The binder, an antibody Fv, covers a surface made mostly of β-strands on a bacterial SRPBCC family protein, where charged side chains lie among nonpolar ones.

Target sequence: MSEYEFVTVWNIDAPVERVWDVIENADAWPEWWKGVLSVTELEKGGDNGVGSIRRTVWRSALPYKLEFDGEVLRVERLKLIEARAFGELDGHGLWQFEAVSDDRARVQYDWRVKTTKAWMNLLAPVARPFFRWNHDTIMSWGEEGLKERLAR

Starting design: VH: QVQLVQSGAEVKKPGASVKVSCRASGYTYRHPYDSWVRQAPGQGLEWMGWIRPNSGNTDYSQKLQGRVTMTTDTSTNTVYMELRTLQSDDTAVYYCARERRVKVDENSVVLDYVWGQGTTVTVSS VL: DVVMTQSPLSLPVTLGQPASISCRSSQSLPIEFLHGGLNWFQQGPGQSPRRLIYKVSERLSGVPDRFSGSGSGTDFTLKISRVEAEDVGVYYCMQNSFHPPTFGGGTKVEIK

A model of the two together, with the target as the first chain:
């Protein structure tokens, strides 16, 4: 399997509490995150969402879709959310939140993933830059959507 | 309570194949990895590979690539590990281990392992 | 692959005394993920392995508090503050920060 590591940083002009509330509410991601087509709850987690499993369908910047389930493993309010993914991608993600000031936040997302589809693994030696570009594009859609949601 | 029950001990000749089963019962985590780990007599643990029972997706150790195949039968909640072209240094106890969610506190769930009892495979002429 | 090196290979210990097991990785292990990093397993005589420690220092449920893990980068340690008879067995470190997961060679703890 081909393995990828991505680190994305978002600098958001909003209090970390508001940024947290929007990102933590994954059921609403299709409302503001352009690449997210749907989110379906498969298993309910605890009061803070730990143990929840959600199926997500993503529109790629390339002409394909990706479907995978995300499971929330760790939540520390206003600090981090850790999840892992299963399906067409297999991996681990870590959201980290930092209050830069009372009205500015920094969000870092670490994504360590392996592709599970045969065509992606066969093409990986040539296609790695395109898969990286696609990931970065989807994350830029998220940053833009988040900024718009928080401006309202 | 999740339990893993493996098939019984096997004696094989060099060049043969062995297929070990690992049946899960009880509560089953939706998307576990099932790992296979072996231990030669007097030796340490060696990771052989993973399978996801729900999708059939596999990943094998580079040392065993081409000789190992892992499969799943979701209707019986059973995974299989087949090792081909057996040699005497394949003599080992073969373990399956499945991820289980363990709530650590209100803020975290850890993926621990439930281990099968082990299957002794002896390769001798 | 990441090579895990344990020392000592054999550790005879008097009951009630401390024990310390070292583990060194061939490259620095990132530990920010809950399920990545450095793990410690215990295997009693004739038994299947079980995990004691995850994320370098976190004990799994049911693991006595006499077991503690520490370390960072490439150097990690498992300590048993007071060895009991039931602690006899082989201890393995394992990294799962990088694929594939790899085990150390093991440390046999025995009562002298």
């Amino acid at each position: 399997m081909s393995e990828y590591e991505f680190v994305t940083v978002w600098n958001i002009d909003a209090p970390v509490e508001r940024v947290w509330d929007v990102i933590e509410n994954a059921d609403a991601w299709p409302e503001w995150w352009k690449g997210v087509l749907s989110v379906t709850e498969l298993e309910k987690g605890g009061d803070n969402g730990v143990g929840s499993i959600r199926r997500t369908v993503w529109r790629s910047a390339l002409p394909y879709k990706l479907e995978f389930d995300g499971e929330v493993l760790r939540v520390e309010r206003l600090k981090l959310i850790e999840a892992r993914a299963f399906g067409e991608l297999d991996g681990h993600g870590l959201w980290q939140f930092e209050a830069v000031s009372d009205d500015r936040a920094r969000v870092q997302y670490d994504w360590r993933v392996k592709t599970t589809k045969a065509w992606m693994n066969l093409l990986a030696p040539v296609a790695r830059p395109f898969f990286r570009w696609n990931h970065d594009t989807i994350m830029s859609w998220g940053e833009e959507g988040l900024k718009e949601r928080l401006a309202r | 309570q999740v339990q893993l029950v493996q098939s019984g001990a096997e004696v094989k000749k060099p060049g043969a194949s062995v297929k070990v089963s690992c049946r899960a019962s009880g509560y089953t985590y939706r998307h576990p990895y099932d790992s296979w780990v072996r231990q030669a007599p007097g030796q340490g643990l060696e990771w052989m590979g993973w399978i996801r029972p729900n999708s059939g997706n596999t990943d094998y150790s580079q040392k065993l690539q081409g000789r190992v195949t892992m499969t799943t039968d979701t209707s019986t909640n059973t995974v299989y590990m087949e090792l081909r072209t057996l040699q005497s240094d394949d003599t080992a106890v073969y373990y399956c281990a499945r991820e289980r969610r363990v709530k650590v506190d209100e803020n975290s769930v850890v993926l621990d392992y439930v281990w099968g009892q082990g299957t002794t495979v002896t390769v001798s002429s | 692959d990441v090579v895990m090196t344990q020392s000592p290979l054999s550790l005879p210990v008097t009951l009630g005394q401390p024990a310390s097991i070292s583990c060194r990785s061939s490259q620095s292990l990132p530990i920010e993920f809950l399920h990545g990093g450095l793990n410690w397993f215990q295997q009693g005589p004739g038994q299947s392995p079980r995990r004691l420690i995850y994320k370098v220092s976190e004990r799994l449920s049911g693991v006595p508090d006499r077991f503690s893990g520490s370390g960072s980068g490439t150097d990690f340690t498992l300590k048993i503050s007071r060895v009991e008879a039931e602690d006899v067995g082989v201890y393995y470190c394992m990294q799962n920060s990088f694929h594939p997961p790899t085990f150390g060679g093991g440390t046999k703890v025995e009562i002298k």

Numbering runs sequentially along each chain. Binder residues are marked heavy or light, and all others belong to the target. Every structure and outcome here is a computed prediction, not a laboratory measurement. Each mutant is built on and compared with the reference, the best design so far, initially the starting design.

Heavy V109 rests against V50 and pairs its backbone with L73. Light E32 touches L94, forms a backbone hydrogen bond with R74 and lies near the like-charged D110. Would heavy V109->L with light E32->I be expected to raise or lower binding?

Result: Raise it, most likely, and this mutant becomes the reference. Heavy L109 keeps the valine's contacts, light I32 only grazes R74 and L94, and heavy W50 now meets D90. Removing a negative charge near D110 may help, though neither replacement is tested alone here.

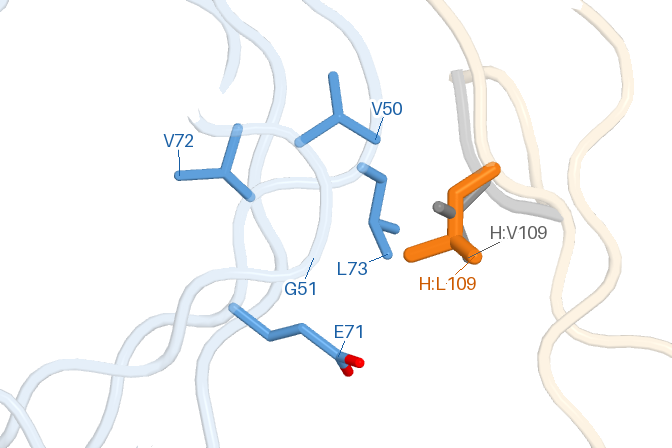
Heavy V109->L beside V50 and L73, with the old side chain gray, the new one orange and target residues blue. Only one of the repeated predictions is pictured each time, with dashes for its possible hydrogen bonds; the text follows the consensus of the predictions, so the two can differ.

Light F33 lies across E82, H92, G93, L94, D110 and R112, while light H99 hydrogen-bonds to K114. Is light F33->W with light H99->N likely to be harmful to binding?

Result: No, likely neutral, so the reference stays. Tryptophan covers the same patch, which apparently accepts either large ring. Light N99 trades K114 for a hydrogen bond to E3.

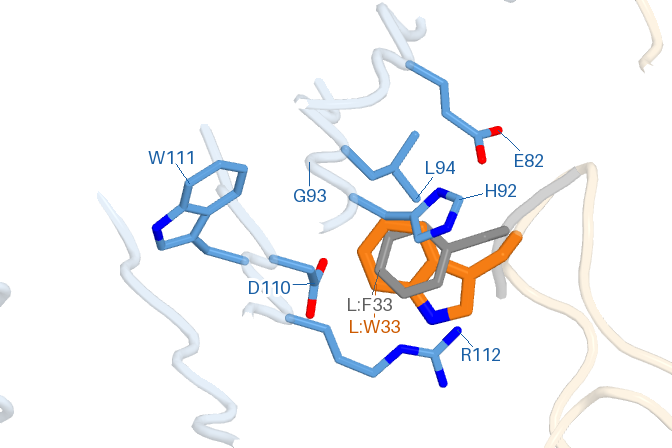
Light F33->W with E82, H92, G93, L94 and R112.

Heavy R30 hydrogen-bonds to the backbone of L42. Heavy N107 bonds to N48 and pairs its backbone with V75. Would heavy R30->G with heavy N107->R hurt the binder's predicted grip?

Result: Yes, it would weaken the modelled binding greatly. The L42 and N48 bonds disappear, and heavy Y29 loses hold of E71. Glycine may loosen the first heavy-chain loop, or arginine may fit poorly near N48; the two effects cannot be separated.

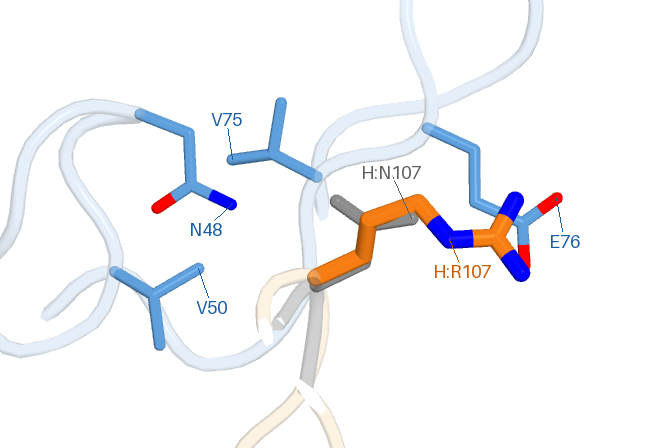
Heavy N107->R near N48, V50 and V75.

Heavy R30 still bonds to L42, and heavy L109 meets V50 and L73. Heavy Y33 lies against R84 and F86 and hydrogen-bonds to D90. Does combining heavy R30->K, heavy Y33->A and heavy L109->V give the target a stronger predicted partner?

Result: No, an equivalent one, and the reference stays. The lysine only brushes L42 and E43, the alanine makes no lasting contact, and the valine keeps the leucine's contacts. Neither heavy R30 nor heavy Y33 seems essential, and the valine's return hints that light I32 mattered more in the first mutant.

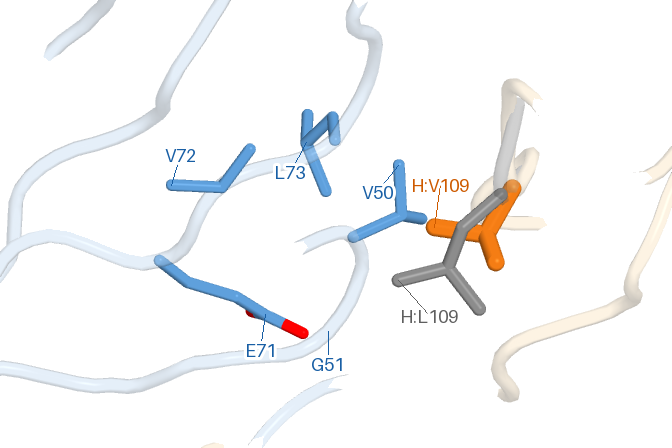
Heavy L109->V beside V50 and L73.

Heavy H31 sits against I53 and F86, with a backbone hydrogen bond to R84. Light S97 has a backbone bond to R112. Is it true that heavy H31->Y with light S97->L would leave predicted binding unaffected?

Result: No, binding is expected to rise, and both replacements enter the reference. Heavy Y31 meets I53 and F86, while light L97 and its neighbor light F98 settle against R112. Both backbone bonds go, so better nonpolar contact, including with the arginine's long side chain, plausibly outweighs them.

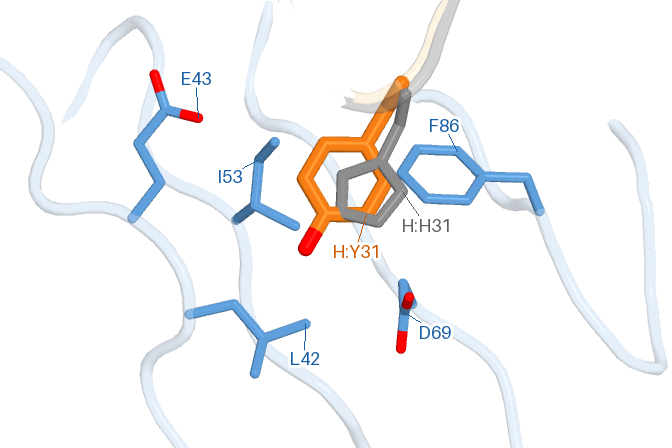
Heavy H31->Y with I53, D69 and F86.

With heavy Y31 against I53 and F86, and light F98 against R112, does heavy Y31->N with light F98->Y do anything to predicted binding?

Result: Yes, it weakens it in the model. Light Y98 keeps the R112 contact. Heavy N31 touches F86 and regains the backbone bond to R84 but loses I53, suggesting that a small polar side chain covers this spot too poorly.

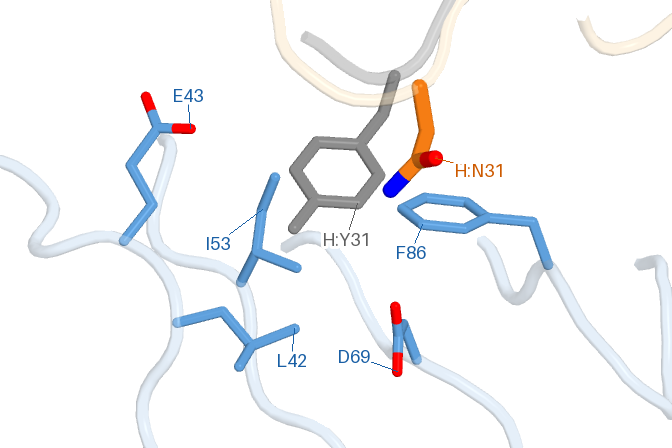
Heavy Y31->N with I53, D69 and F86.

Light I32 now touches L94 and D110 and has a backbone bond to R74, while light L97 leans on R112. Would light I32->V with light L97->K be expected to raise or lower binding?

Result: Lower it, most likely. The shorter valine makes no steady contact. The lysine forms a backbone bond with R112 but puts a positive charge beside it, and light F33 and light F98 both lose that arginine. Lost reach and repulsion could each contribute.

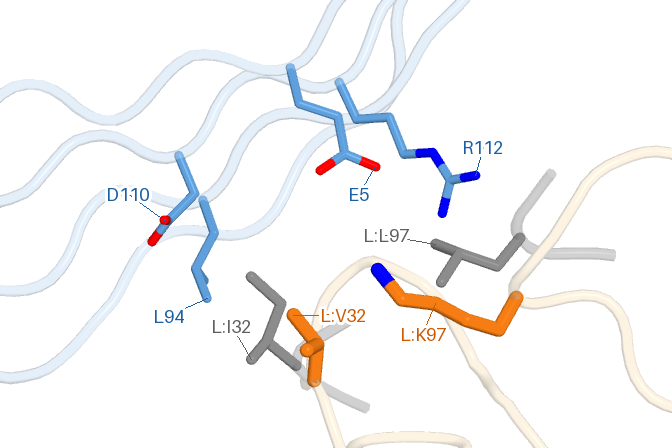
Light I32->V and light L97->K with L94, D110 and R112.

Light L34 lies against R74, its backbone bonded to E82. Light H99 touches K114 and has a backbone bond to E3. Is light L34->Y with light H99->Q likely to be harmful to binding?

Result: Yes, likely harmful. The tyrosine keeps both of the leucine's contacts, and the glutamine keeps K114 but loses E3. These small differences do not clearly explain the drop.

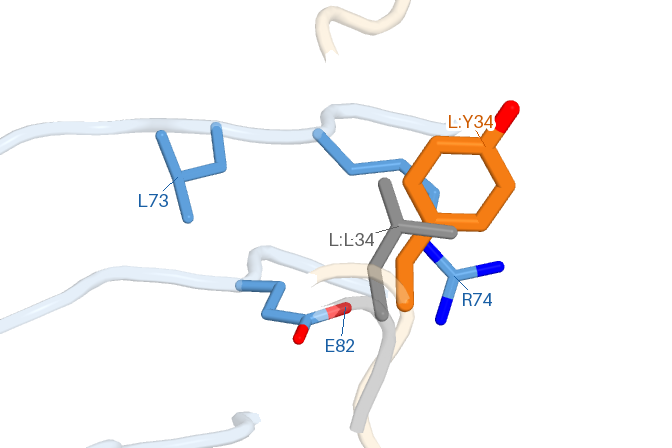
Light L34->Y with L73, R74 and E82.

Heavy R101 forms salt bridges with E43 and E71, and both touches G51 and bonds to its backbone. Light L34 meets R74 and E82, and light F98 meets R112. Would combining heavy R101->K, light L34->V and light F98->H hurt the predicted grip?

Result: Yes, binding is expected to weaken. Lysine keeps both salt bridges but loses G51, perhaps because it lacks arginine's broad, flat hydrogen-bonding tip. Light V34 leaves R74 to rest against E82, and light H98 hydrogen-bonds to R112 in place of the ring contact. Any of the three could be responsible.

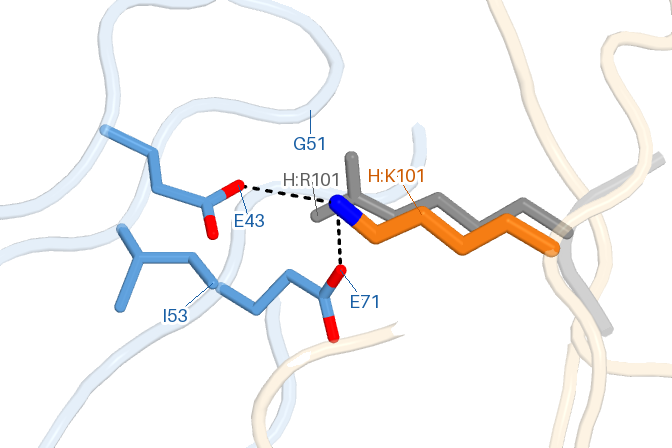
Heavy R101->K with E43, G51 and E71.

Heavy L109 touches V50 and L73, and heavy L111 touches L73 and R84. Does heavy L109->R with heavy L111->Y give the target a stronger predicted partner?

Result: No, a weaker one. Heavy R109 keeps V50 and the backbone pairing but no longer rests against L73. Heavy Y111 keeps its contacts and adds a bond to E71, while heavy Y29 loses one to R84. The area around L73 may prefer aliphatic side chains to charged or bulky ones.

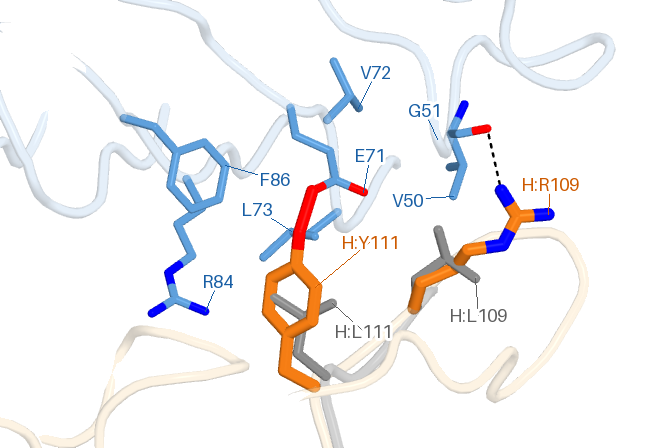
Heavy L109->R and heavy L111->Y with V50, E71, L73 and R84.

Heavy Y33 touches R84 and bonds to D90, and heavy N107 bonds to N48 and V75. Is it true that heavy Y33->R with heavy N107->S would leave predicted binding unaffected?

Result: Yes, essentially unaffected in the model, so the reference stays. Heavy R33 forms a salt bridge with D90, possibly offset by its closeness to R84. Heavy S107 keeps the backbone pairing with V75, and the lost N48 bond appears dispensable.

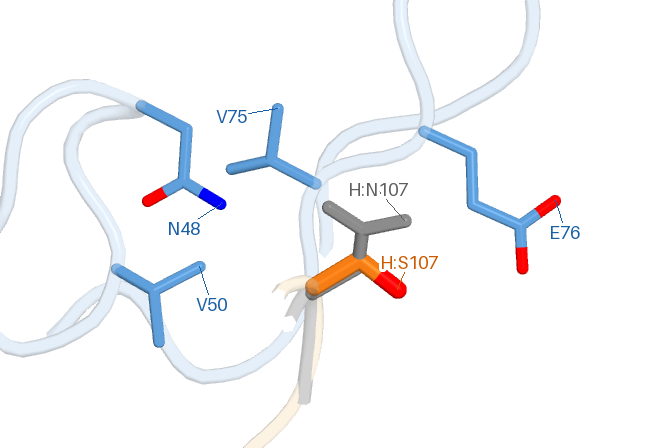
Heavy N107->S near N48, V50 and V75.

Light L34 meets R74 and E82, light H35 rests on L73, and light F98 lies against R112. Does combining light L34->I, light H35->G and light F98->Y do anything to predicted binding?

Result: Yes, it strengthens it in the model, and all three join the reference. Light I34 keeps the backbone bond to E82 and nestles against L73 and E82, while light G35 adds its own backbone bond to E82. Glycine may let the loop settle closer. Light Y98 still meets R112; having also appeared in a weaker mutant, it has no clear benefit of its own.

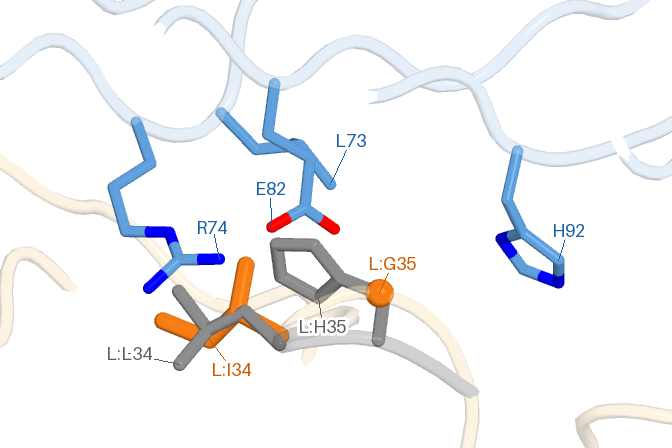
Light L34->I and light H35->G with L73, R74 and E82.

Heavy Y33 touches R84 and F86 and bonds to D90. Light G35 bonds to E82, and light G36 only skims H92. Would combining heavy Y33->K, light G35->L and light G36->H be expected to raise or lower binding?

Result: Lower it, most likely. The lysine finds no steady partner. Light L35 reaches L73, R84 and H92, and light H36 bonds to H92, but the bond from light 35 to E82 is gone, as is the contact of heavy L109 with V50. Since earlier mutants tolerate losing heavy Y33, added bulk in the light loop is the likelier cause.

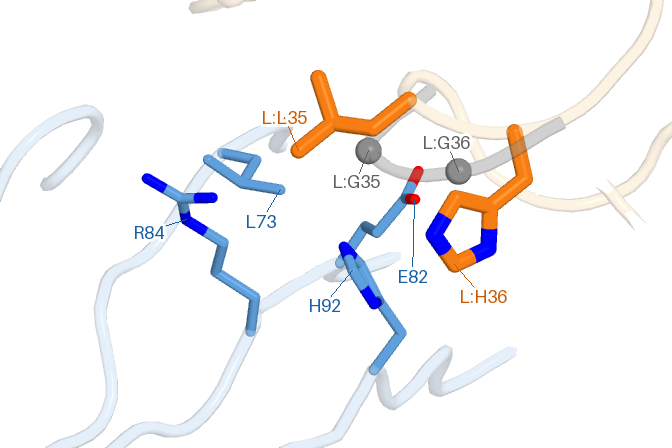
Light G35->L and light G36->H with L73, E82, R84 and H92.

Heavy L111 touches L73 and R84, and light F33 covers E82, H92, G93 and L94. Is heavy L111->F with light F33->D likely to be harmful to binding?

Result: Yes, likely harmful. Heavy F111 keeps the leucine's contacts. Light D33 abandons the patch for a salt bridge with R74, which probably cannot make up for the surface the ring buried.

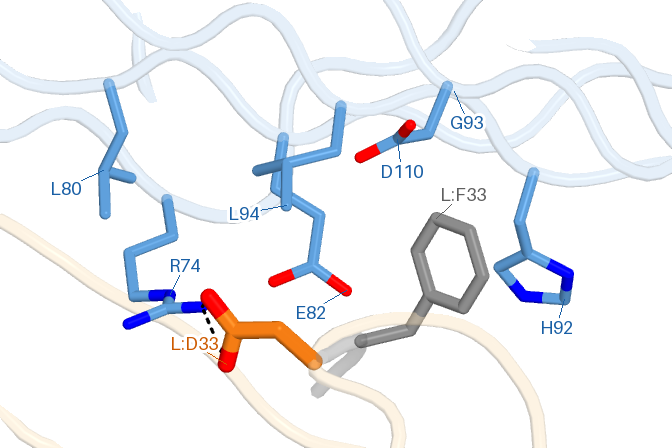
Light F33->D with R74, E82, H92, G93 and L94.

Heavy Y33 meets R84, F86 and D90, and light F33 spans the patch from E82 to L94. Would heavy Y33->D with light F33->H hurt the predicted grip?

Result: Yes, modelled binding weakens sharply, and the binder shifts on the target. Heavy D33 forms a salt bridge with R84, light H33 turns to R112, and light I32 loses R74 and L94. A smaller, more polar ring may fail to anchor the light loop, though the aspartate could share the blame.

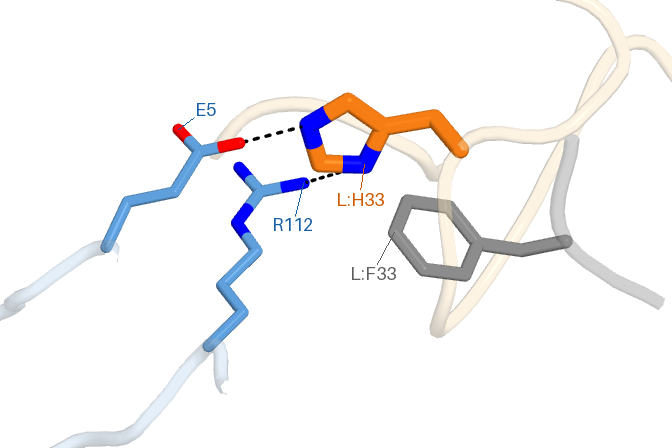
Light F33->H near E5 and R112, with the reference binder overlaid on the mutant's pose.

The best design overall is the reference that carries heavy Y31 and L109 with light I32, I34, G35, L97 and Y98. It is predicted to bind far better than the starting design, and its interface is modelled with confidence.

Final design: VH: QVQLVQSGAEVKKPGASVKVSCRASGYTYRYPYDSWVRQAPGQGLEWMGWIRPNSGNTDYSQKLQGRVTMTTDTSTNTVYMELRTLQSDDTAVYYCARERRVKVDENSLVLDYVWGQGTTVTVSS VL: DVVMTQSPLSLPVTLGQPASISCRSSQSLPIIFIGGGLNWFQQGPGQSPRRLIYKVSERLSGVPDRFSGSGSGTDFTLKISRVEAEDVGVYYCMQNLYHPPTFGGGTKVEIK

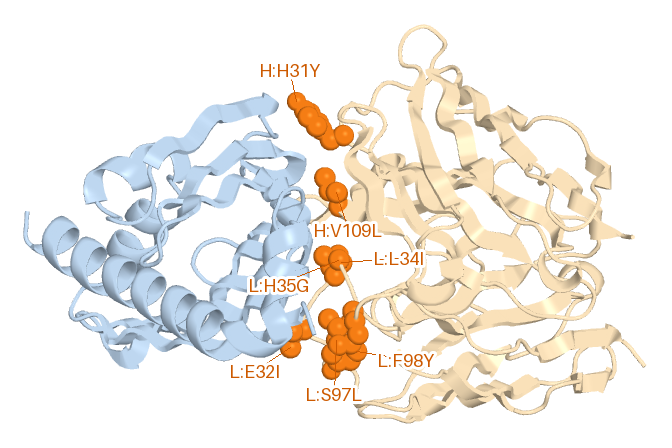
The whole final complex, with the target pale blue, the binder pale orange and side chains that differ from the start shown as orange spheres.

What does this target want from a binder? Most evidence comes from combined replacements, so single-position preferences are inferences. On the light chain, the predictions favor a large aromatic at 33 over H92, G93 and L94, isoleucines at 32 and 34, and glycines at 35 and 36, with the backbone of 34 and 35 bonded to E82. Leucine at light 97 and phenylalanine or tyrosine at light 98 suit R112.

On the heavy chain, they favor tyrosine at 31 against I53, arginine at 101 bridging E43 and E71, and aliphatic residues at 109 and 111 around V50 and L73. Heavy 107 and 109 pair their backbones with V75 and L73, while heavy 33 tolerates alanine or arginine.

The predictions argue against like charges beside D110 or R112, small polar residues at heavy 31 or light 33, added bulk at light 35 and 36, and glycine at heavy 30 together with arginine at heavy 107. On this surface, a new salt bridge or hydrogen bond is not expected to reliably repay the loss of close nonpolar contact.